# An antibody Fv against a DUF2797 domain from Ammoniphilus

The target is a DUF2797 domain-containing protein from Ammoniphilus, and the sequence used here may be just one domain of it.

Target sequence: MGALSQEQLMERCVAGERIVRCPNCQRVNVGQVAPKYFYCSDCFIEMKLGKTIEFFELDENGELACLNDIFYS

Starting antibody Fv: VH: EVQLLESGGGLVQPGGSLRLSCAASGFTFSKYAMSWVRQAPGKGLELVSDIRIKAFNYATYYSDSVKDRFTISRDDSKNTLYLQMNSLRAEDTAVYYCTVRRNSRLDYWGQGTLVTVSS VL: DIQLTQSPSSLSASVGDRVTITCRASQSIINLPSHPFHWYQQKPGKAPKLLIYRVSRLQSGVPSRFSGSGSGTDFTLTISSLQPEDFATYYCQHYQGNSWTFGGGTKVEIK

Predicted structure:
Amino acid sequence: MGALSQEQLMERCVAGERIVRCPNCQRVNVGQVAPKYFYCSDCFIEMKLGKTIEFFELDENGELACLNDIFYS
Amino acid sequence: EVQLLESGGGLVQPGGSLRLSCAASGFTFSKYAMSWVRQAPGKGLELVSDIRIKAFNYATYYSDSVKDRFTISRDDSKNTLYLQMNSLRAEDTAVYYCTVRRNSRLDYWGQGTLVTVSS
Amino acid sequence: DIQLTQSPSSLSASVGDRVTITCRASQSIINLPSHPFHWYQQKPGKAPKLLIYRVSRLQSGVPSRFSGSGSGTDFTLTISSLQPEDFATYYCQHYQGNSWTFGGGTKVEIK
């Protein structure tokens, strides 16, 4: 299984200004944690909604590390 | 350097209670989920409880083996993780590890504290 | 629930040998982009430590002789040239849906 395109992720996972489905696991346990910021409770992945979805996890220093390379080809 | 120091283990009779503590340093404790993992003597690993951070209302998880008997909690002002263990059984005998969880993986582990449940 | 079966349960090998440890899932693990499958090393009398995460990525400080691979039901940990300090028990671990599952472990002994 390869990475989805940006367009496929937006169609599948976004409604309006909200991420409603997790791009990783396709489940709906996605909550909003700040304006434009979302979190999948099943996958522990943070997401920022803009023109596309950017993916993050915390690194050992408490800073956000980008995970876009594991989601986009 | 990340350090996790468990304490509060010991010998207890079946039906008894213990409270484990884990003092954390070397990282921003409040930003990371934390877990308790146990290992019975000569056996494998079992994640028994997990607690999220404040942003997720400190939501918790318990394995079926300990649900309703154990309570995980954290105090971010003291950088301390806790496990309250009630109604202890012989099968709860294990070394209990405090762990830092990042996503689905357990990045750092303490040295563990032994809990022995025996008559 | 997915169960993880490791094989062999134990092995003995000489320094310099190539060692492969297998972890098999009871049903196909969906190949999620996050790849929530990890390996841990536990030396005698010590706590486990994270060795490999997301199937194949080395944790910081882990020697390059360790590698991981796999998909579906079959995952492997390889030590390309076994060293005396690699005497340990190795555990695989998978996460799905608030379920953390560990394999039973593979004990590696140095001849």

The site spans the loops around N24 and D42, the strand residue F44, an acidic stretch from E57 to E60, and the helix bearing F71. Binder residues are labelled heavy or light, and unlabelled residues belong to the target. Numbering runs sequentially along each chain and follows no antibody scheme. All structures, and all gains or losses in binding, are computed rather than measured. Each round mutates the current lead, the best design so far, and is compared with it.

## The acidic stretch

Round 1 makes heavy R102M and light P33E. Heavy R102 hydrogen-bonds to the L58 backbone and lies against L58 and D59, while light P33 rests on N24 and F71. In summary, the pair is a large predicted setback. No reliable complex emerges. Removing a positive charge and adding a negative one may suit this acidic site poorly.

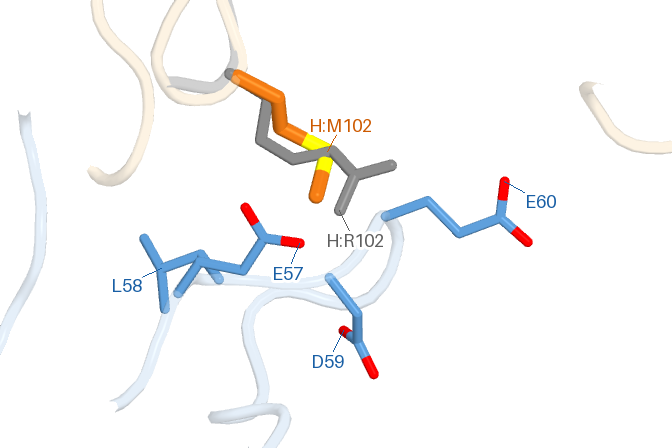
Heavy R102M is laid onto the earlier pose near E57 to E60, with the old side chain gray, the new one orange and target residues blue. The close-ups each come from a single predicted structure, whose polar contacts are dashed; the text goes by what most predictions agree on, which may be fewer bonds.

Round 2 tries heavy R105I and light R54S, replacing arginines that both form salt bridges with E57. Predicted affinity falls sharply, and the binder cannot be placed with confidence. Neither replacement can balance the charge of E57, which is a plausible cause.

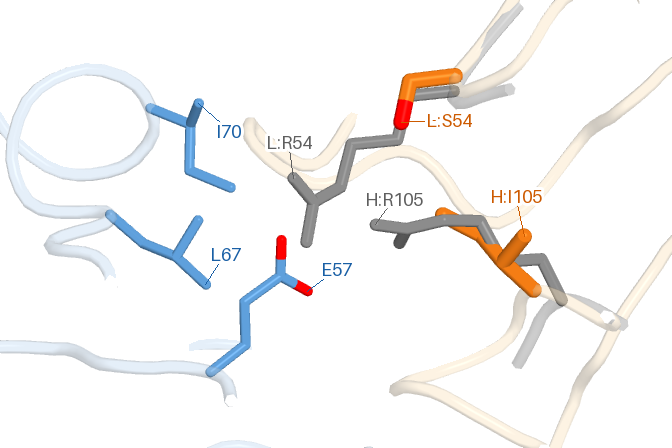
Light R54S and heavy R105I are laid onto the earlier pose near E57, L67 and I70.

Round 3 combines heavy R102Y/Y108W with light N31S/S34A. Heavy R102 holds the L58 backbone, heavy Y108 hydrogen-bonds to E60, light S34 hydrogen-bonds to N24, and light N31 has no steady partner. After these mutations, the binder likely binds far more loosely. Its position is uncertain, so lost polar contacts are only a possible explanation. The starting design remains the lead.

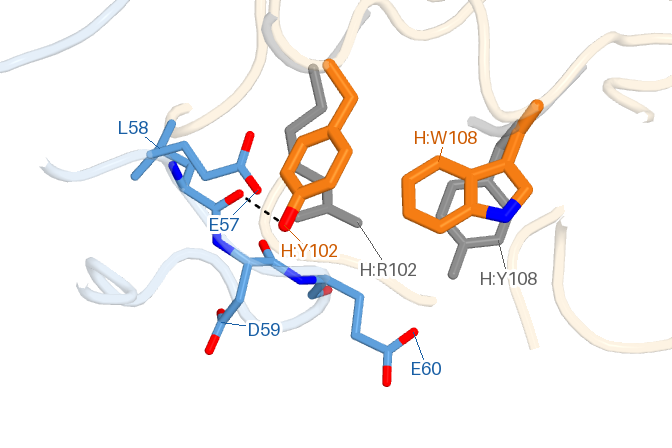
Heavy R102Y/Y108W is shown beside E57 to E60.

## Light CDR1, N24 and the helix

Round 4 introduces light S34Y/H35L. The serine hydrogen-bonds to N24 through backbone and side chain, while the histidine makes no lasting contact. The prediction is an improvement, and this becomes the current lead. Light Y34 keeps the backbone bond, reaches the hydrophobic patch of I45, L67, I70 and F71, and hydrogen-bonds to E57. An aromatic ring with a polar tip suits such a surface and probably contributes, although light L35, still without a steady partner, could help shape the loop.

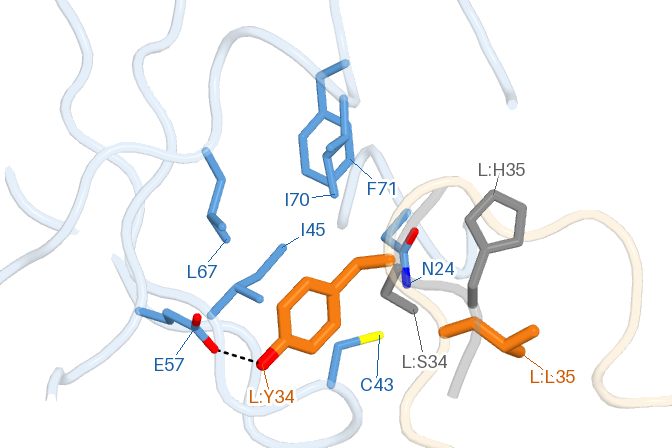
Light S34Y/H35L is shown with N24, I45, E57, L67, I70 and F71.

Round 5 makes heavy K31D and light L32F/Y34A/Q96S. Heavy K31 grazes L58 and G62, light L32 touches N24, light Y34 covers the hydrophobic patch, and light Q96 skims N24, C25 and D42 to F44. Modelled affinity drops steeply, with no dependable structure. Alanine cannot cover the patch as tyrosine does, but any of the mutations could be at fault.

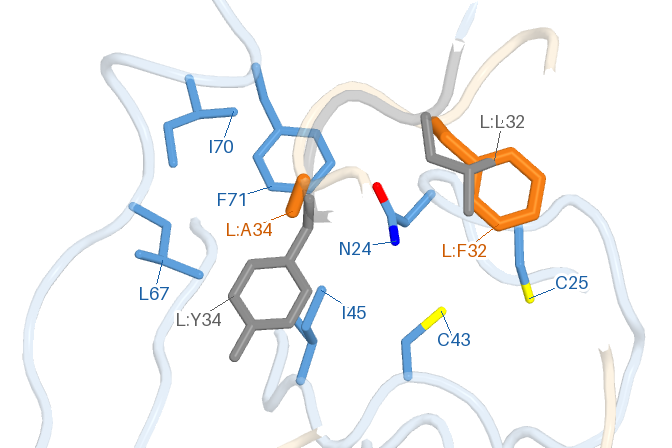
Light Y34A/L32F is shown near N24, I45, L67, I70 and F71.

Round 6 pairs heavy Y32V with light Y34L. The heavy tyrosine contacts L58 and the G62 backbone, and the light one bridges the patch and E57. The binder is expected to bind much more weakly. Light L34 still covers the patch but cannot hydrogen-bond to E57. Heavy V32 touches E60 instead of its old partners, and heavy R102 and heavy N103 lose bonds to L58 and E57. Hydrophobic contact apparently does not make up for these polar losses.

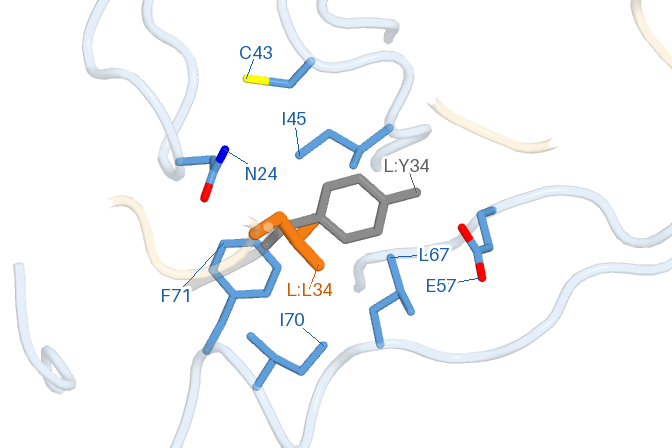
Light Y34L is shown with I45, E57, L67, I70 and F71.

Round 7 tests light P33A/P36N. Light P33 leans on F71, and light P36 has no steady contact. The computed result is an improvement, and both mutations carry forward. Light A33 touches I70 and F71, its backbone and that of light L32 hydrogen-bond to N24, and light N36 bonds to the C43 backbone. Proline lacks a backbone NH and restricts shape, so removing it may let the loop fit around N24. The gain comes despite light R54 losing its E57 salt bridge.

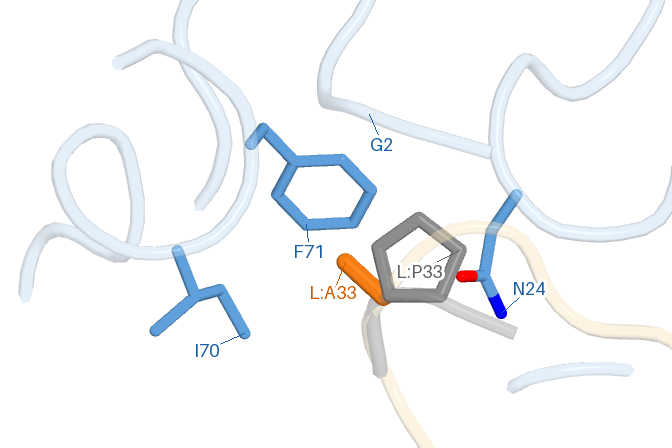
Light P33A is shown near N24, I70 and F71.

Round 8 makes light N31R/Y34F/N36Q/R54A. Light N31 touches N24, light Y34 spans the patch and E57, light N36 bonds to C43, and light R54 brushes E57, L67 and I70. Predicted affinity decreases greatly. The binder shifts: light R31 reaches Q6, D69, I70 and S73, light Q36 touches N24, light A54 touches I70, and light F34 loses steady contact. The new contacts seem not to replace the old, including lost heavy-chain bonds to the L58 backbone.

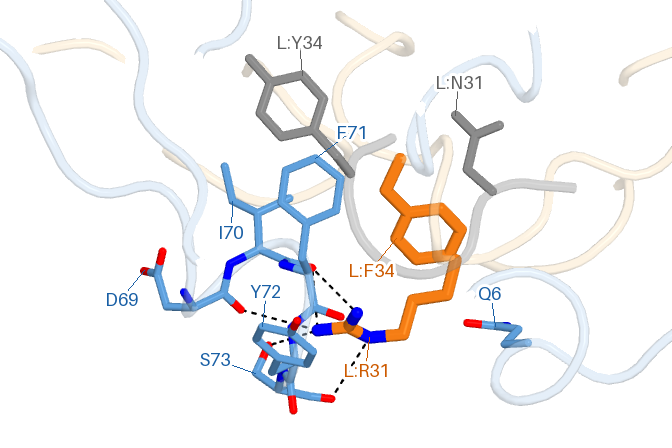
Light Y34F/N31R is shown near Q6 and D69 to S73, with the old binder laid onto the new pose.

## Around D42 and F44

Round 9 tries light Y95F/G97S. The tyrosine only grazes F44, and the glycine makes a backbone-to-backbone hydrogen bond with D42. The variant likely binds far more loosely. Light F95 rests against F44, and light S97 bonds to D42 through its side chain instead. These contacts look reasonable and do not explain so large a loss.

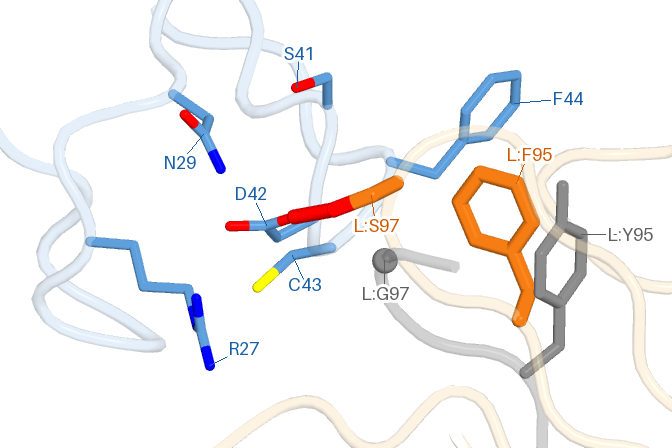
Light G97S/Y95F is shown near R27, D42, C43 and F44.

Round 10 introduces light I30S/Q96S. The isoleucine skims N24 and C25, while the glutamine lies against D42 and C43. This is a major predicted setback. The serines only brush N24 and D42, respectively. Light A33 leaves I70 and F71, and light L32 loses its bond to the N24 backbone, suggesting that the smaller side chains support light CDR1 less well.

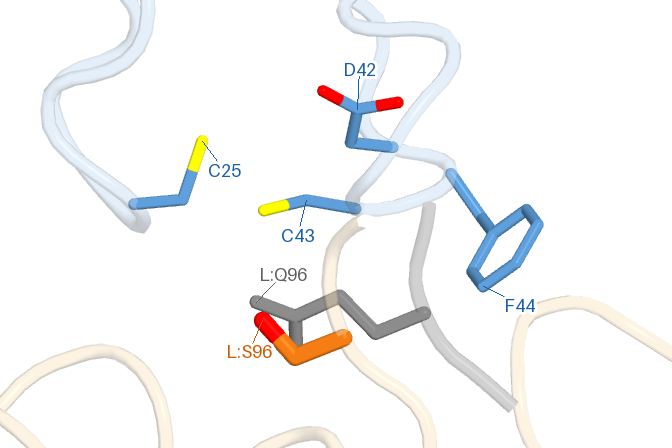
Light Q96S is shown with C25, D42, C43 and F44.

Round 11 pairs heavy N103D with light Q96F. The asparagine hydrogen-bonds to E57 and the L58 backbone, and the glutamine touches D42 and C43. Predicted affinity is roughly maintained, and the lead stays. Heavy D103 keeps the L58 bond but puts negative charge beside E57. Light F96 extends to C25 and R27, and light R54 regains its E57 salt bridge, so gains and losses may cancel.

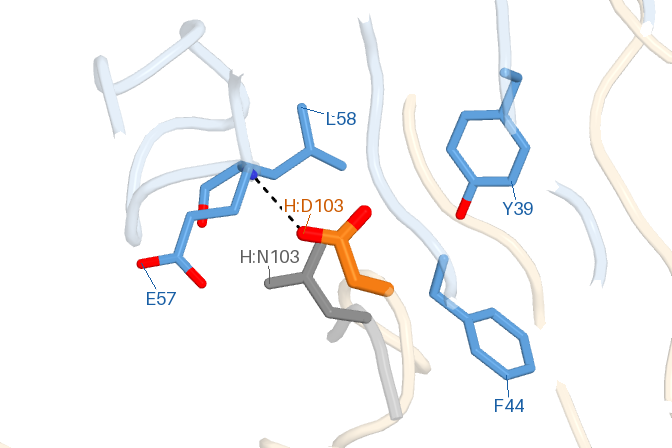
Heavy N103D is shown with Y39, F44, E57 and L58.

Round 12 makes heavy F56I and light Q96D. Heavy F56 sits against V33 and Y39, and light Q96 against D42 and C43. Binding likely becomes much weaker, and no trustworthy placement results. Losing the aromatic ring could hurt, as could putting an aspartate beside D42.

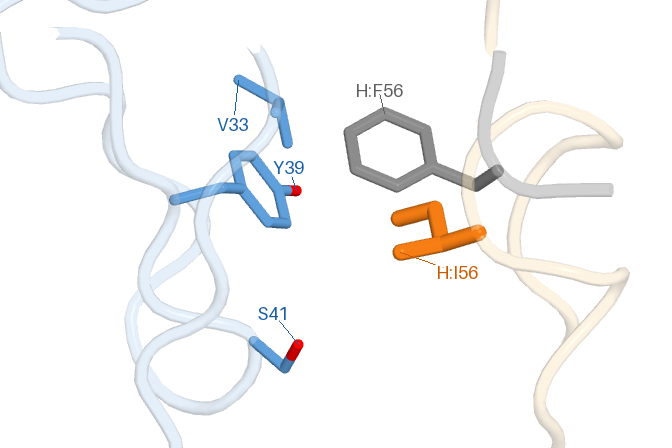
Heavy F56I is shown near V33, Y39 and S41.

## The light-chain loops and their neighbours

Round 13 combines heavy R101E with light L32I. The arginine just reaches F44, while the leucine touches L4, N24 and F71 and hydrogen-bonds to N24 through its backbone. The pair is a predicted improvement and becomes the current lead. Heavy E101 has no steady contact, and light I32 only grazes N24. However, the binder shifts, bringing light A33 against N24 and C25 and giving light L35 a backbone bond to N24. The benefit may lie in this repositioning, since the new side chains' own contacts do not explain it.

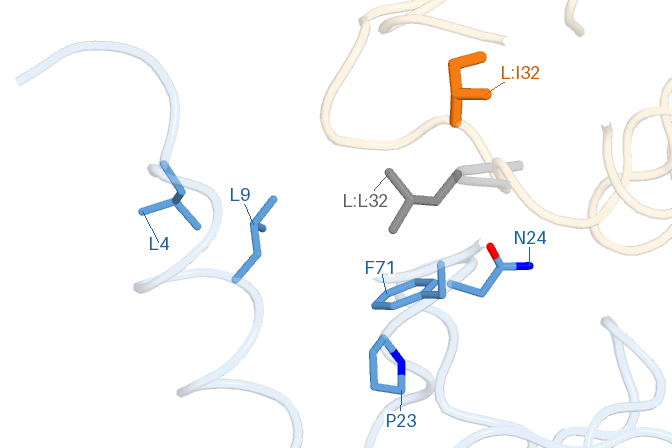
Light L32I is shown with L4, L9, P23, N24 and F71.

Round 14 tests light I30M/S56Y. The isoleucine touches L9, and the serine brushes I70. Computed affinity declines steeply. Light M30 skims N24, light Y56 finds no steady partner, and the binder moves, taking light A33 off N24 and C25. Disturbing that fit may be the cost.

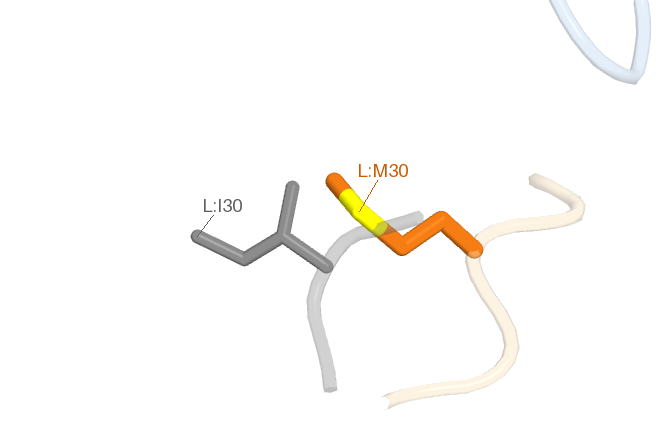
Light I30M is shown with the old binder laid onto the new pose and no target residue close enough to draw.

Round 15 makes light N36F/R57S. Light N36 hydrogen-bonds to N24 and touches C43. Light R57 bonds to the C66 backbone, pairs with D69 and lies against I70. The mutant is expected to bind far more loosely, and its placement is unreliable. Phenylalanine cannot supply the side-chain hydrogen bond, nor serine the salt bridge, so either loss could matter.

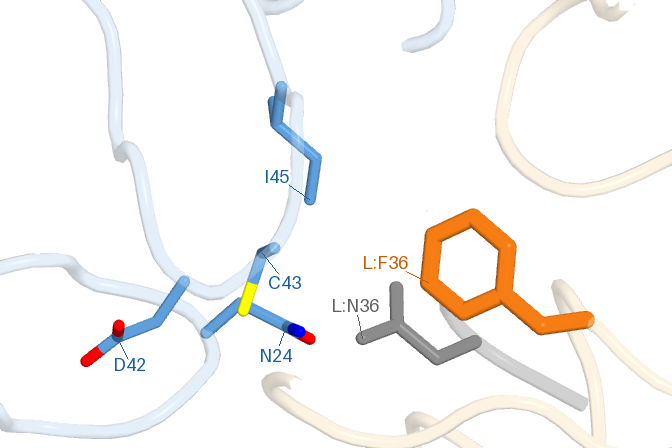
Light N36F is shown near N24, D42, C43 and I45.

Round 16 tries heavy R52I and light L35F. The arginine grazes F44, while the leucine contacts N24, I70 and F71 and bonds to N24 through its backbone. The prediction is a large setback. Neither new residue holds a steady contact, and as the binder shifts, light A33 and light N36 let go of N24. A rigid ring may fit here less well than leucine, though the heavy mutation could also be responsible.

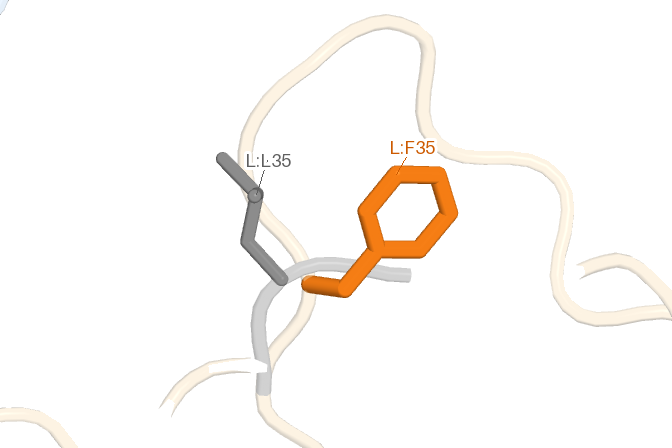
Light L35F is shown with the old binder laid onto the new pose and no target residue near enough to draw.

Round 17 introduces light I29N/I30D/V55I/G97D. Light I29 has no steady partner, light I30 touches L9, light V55 touches I70, and light G97 brushes R27. Predicted affinity increases, and all four mutations enter the lead. Light D97 forms a salt bridge with R27, light I55 stays on I70, and light N29 and light D30 make no lasting contact. Light N31 also gains Q26. The charge pair is the most visible explanation, though it is not tested alone.

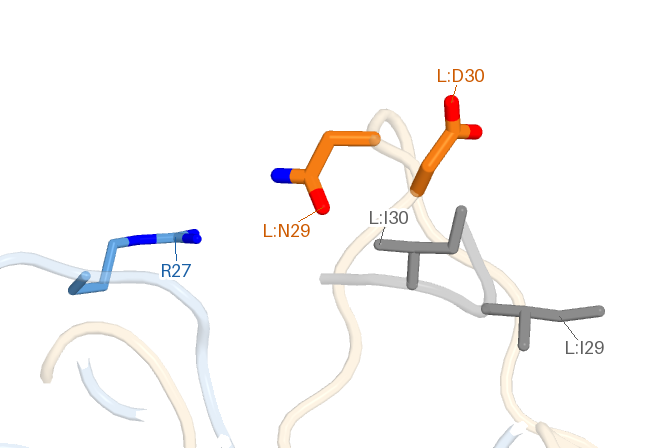
Light I30D/I29N is shown near R27, with the old binder laid onto the new pose.

Round 18 makes light N31Y/Y34S/L35Y/D97G. Light N31 touches Q26, light Y34 now contacts M1 and bonds to N24, light L35 covers N24, I70 and F71, and light D97 pairs with R27. The binder likely binds much more loosely. Light Y31 adds C25 and light Y35 adds a bond to the I70 backbone, but light S34 loses M1 and light G97 loses the salt bridge. Those losses plausibly outweigh the additions.

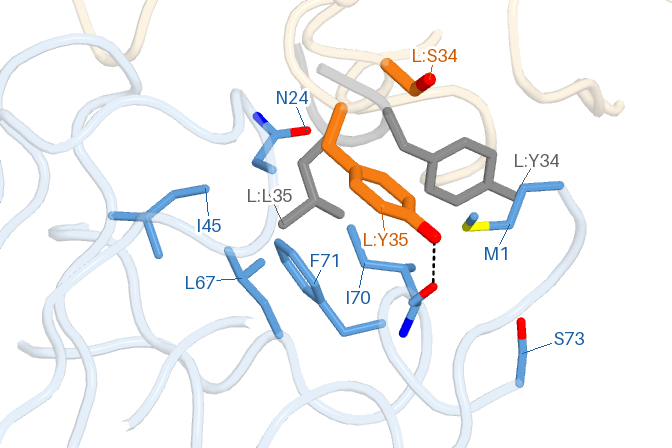
Light L35Y/Y34S is shown with M1, N24, I70 and F71.

## The assembled interface

The best design is the round 17 lead, carrying heavy R101E and light I29N/I30D/L32I/P33A/Y34, where the tyrosine comes from S34Y, together with light H35L/P36N/V55I/G97D. It is predicted to bind far better than the starting design, with a confidently modelled interface.

Final design: VH: EVQLLESGGGLVQPGGSLRLSCAASGFTFSKYAMSWVRQAPGKGLELVSDIRIKAFNYATYYSDSVKDRFTISRDDSKNTLYLQMNSLRAEDTAVYYCTVERNSRLDYWGQGTLVTVSS VL: DIQLTQSPSSLSASVGDRVTITCRASQSNDNIAYLNFHWYQQKPGKAPKLLIYRISRLQSGVPSRFSGSGSGTDFTLTISSLQPEDFATYYCQHYQDNSWTFGGGTKVEIK

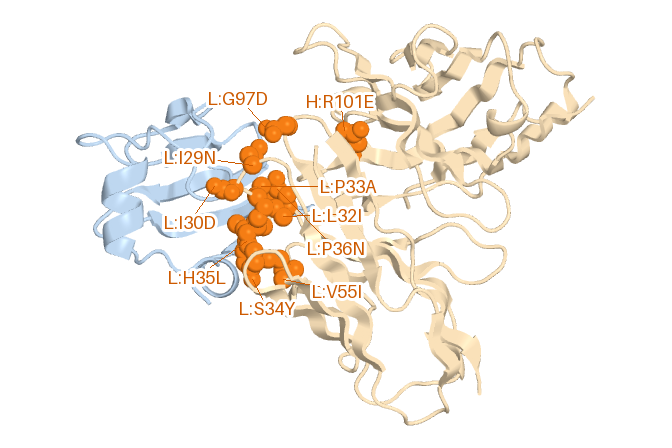
The whole final complex is shown with the target pale blue, the binder pale orange and side chains that differ from the start as orange spheres.

## What this target wants from a binder

The predictions favor a light CDR1 that wraps around N24, with small light A33, backbone hydrogen bonds from light Y34 and light L35, and a polar side chain at light N36. They favor aliphatic side chains, light L35 and light I55, against the I70 and F71 surface. Tyrosine is preferred at light position 34, where it finally rests on M1, and every variant that replaces it fares far worse, though always alongside other mutations.

They also favor matching charge locally. Heavy R105 and light R54 pair with E57, heavy R102 with E60, and light R57 with D69, while basic R27 takes light D97. Heavy R102 and heavy N103 hydrogen-bond to the L58 backbone, and heavy Y108 to E60. F44 is covered by heavy N103, heavy S104 and light Y95.

The predictions argue against stripping those charge-paired arginines, keeping both prolines in light CDR1, shrinking light Q96, or adding bulk that coincides with a looser hold on N24. An acid near the acidic stretch can be tolerated, as heavy D107 is beside E60. Because the mutations come in groups, these preferences are better supported as combinations than as single substitutions.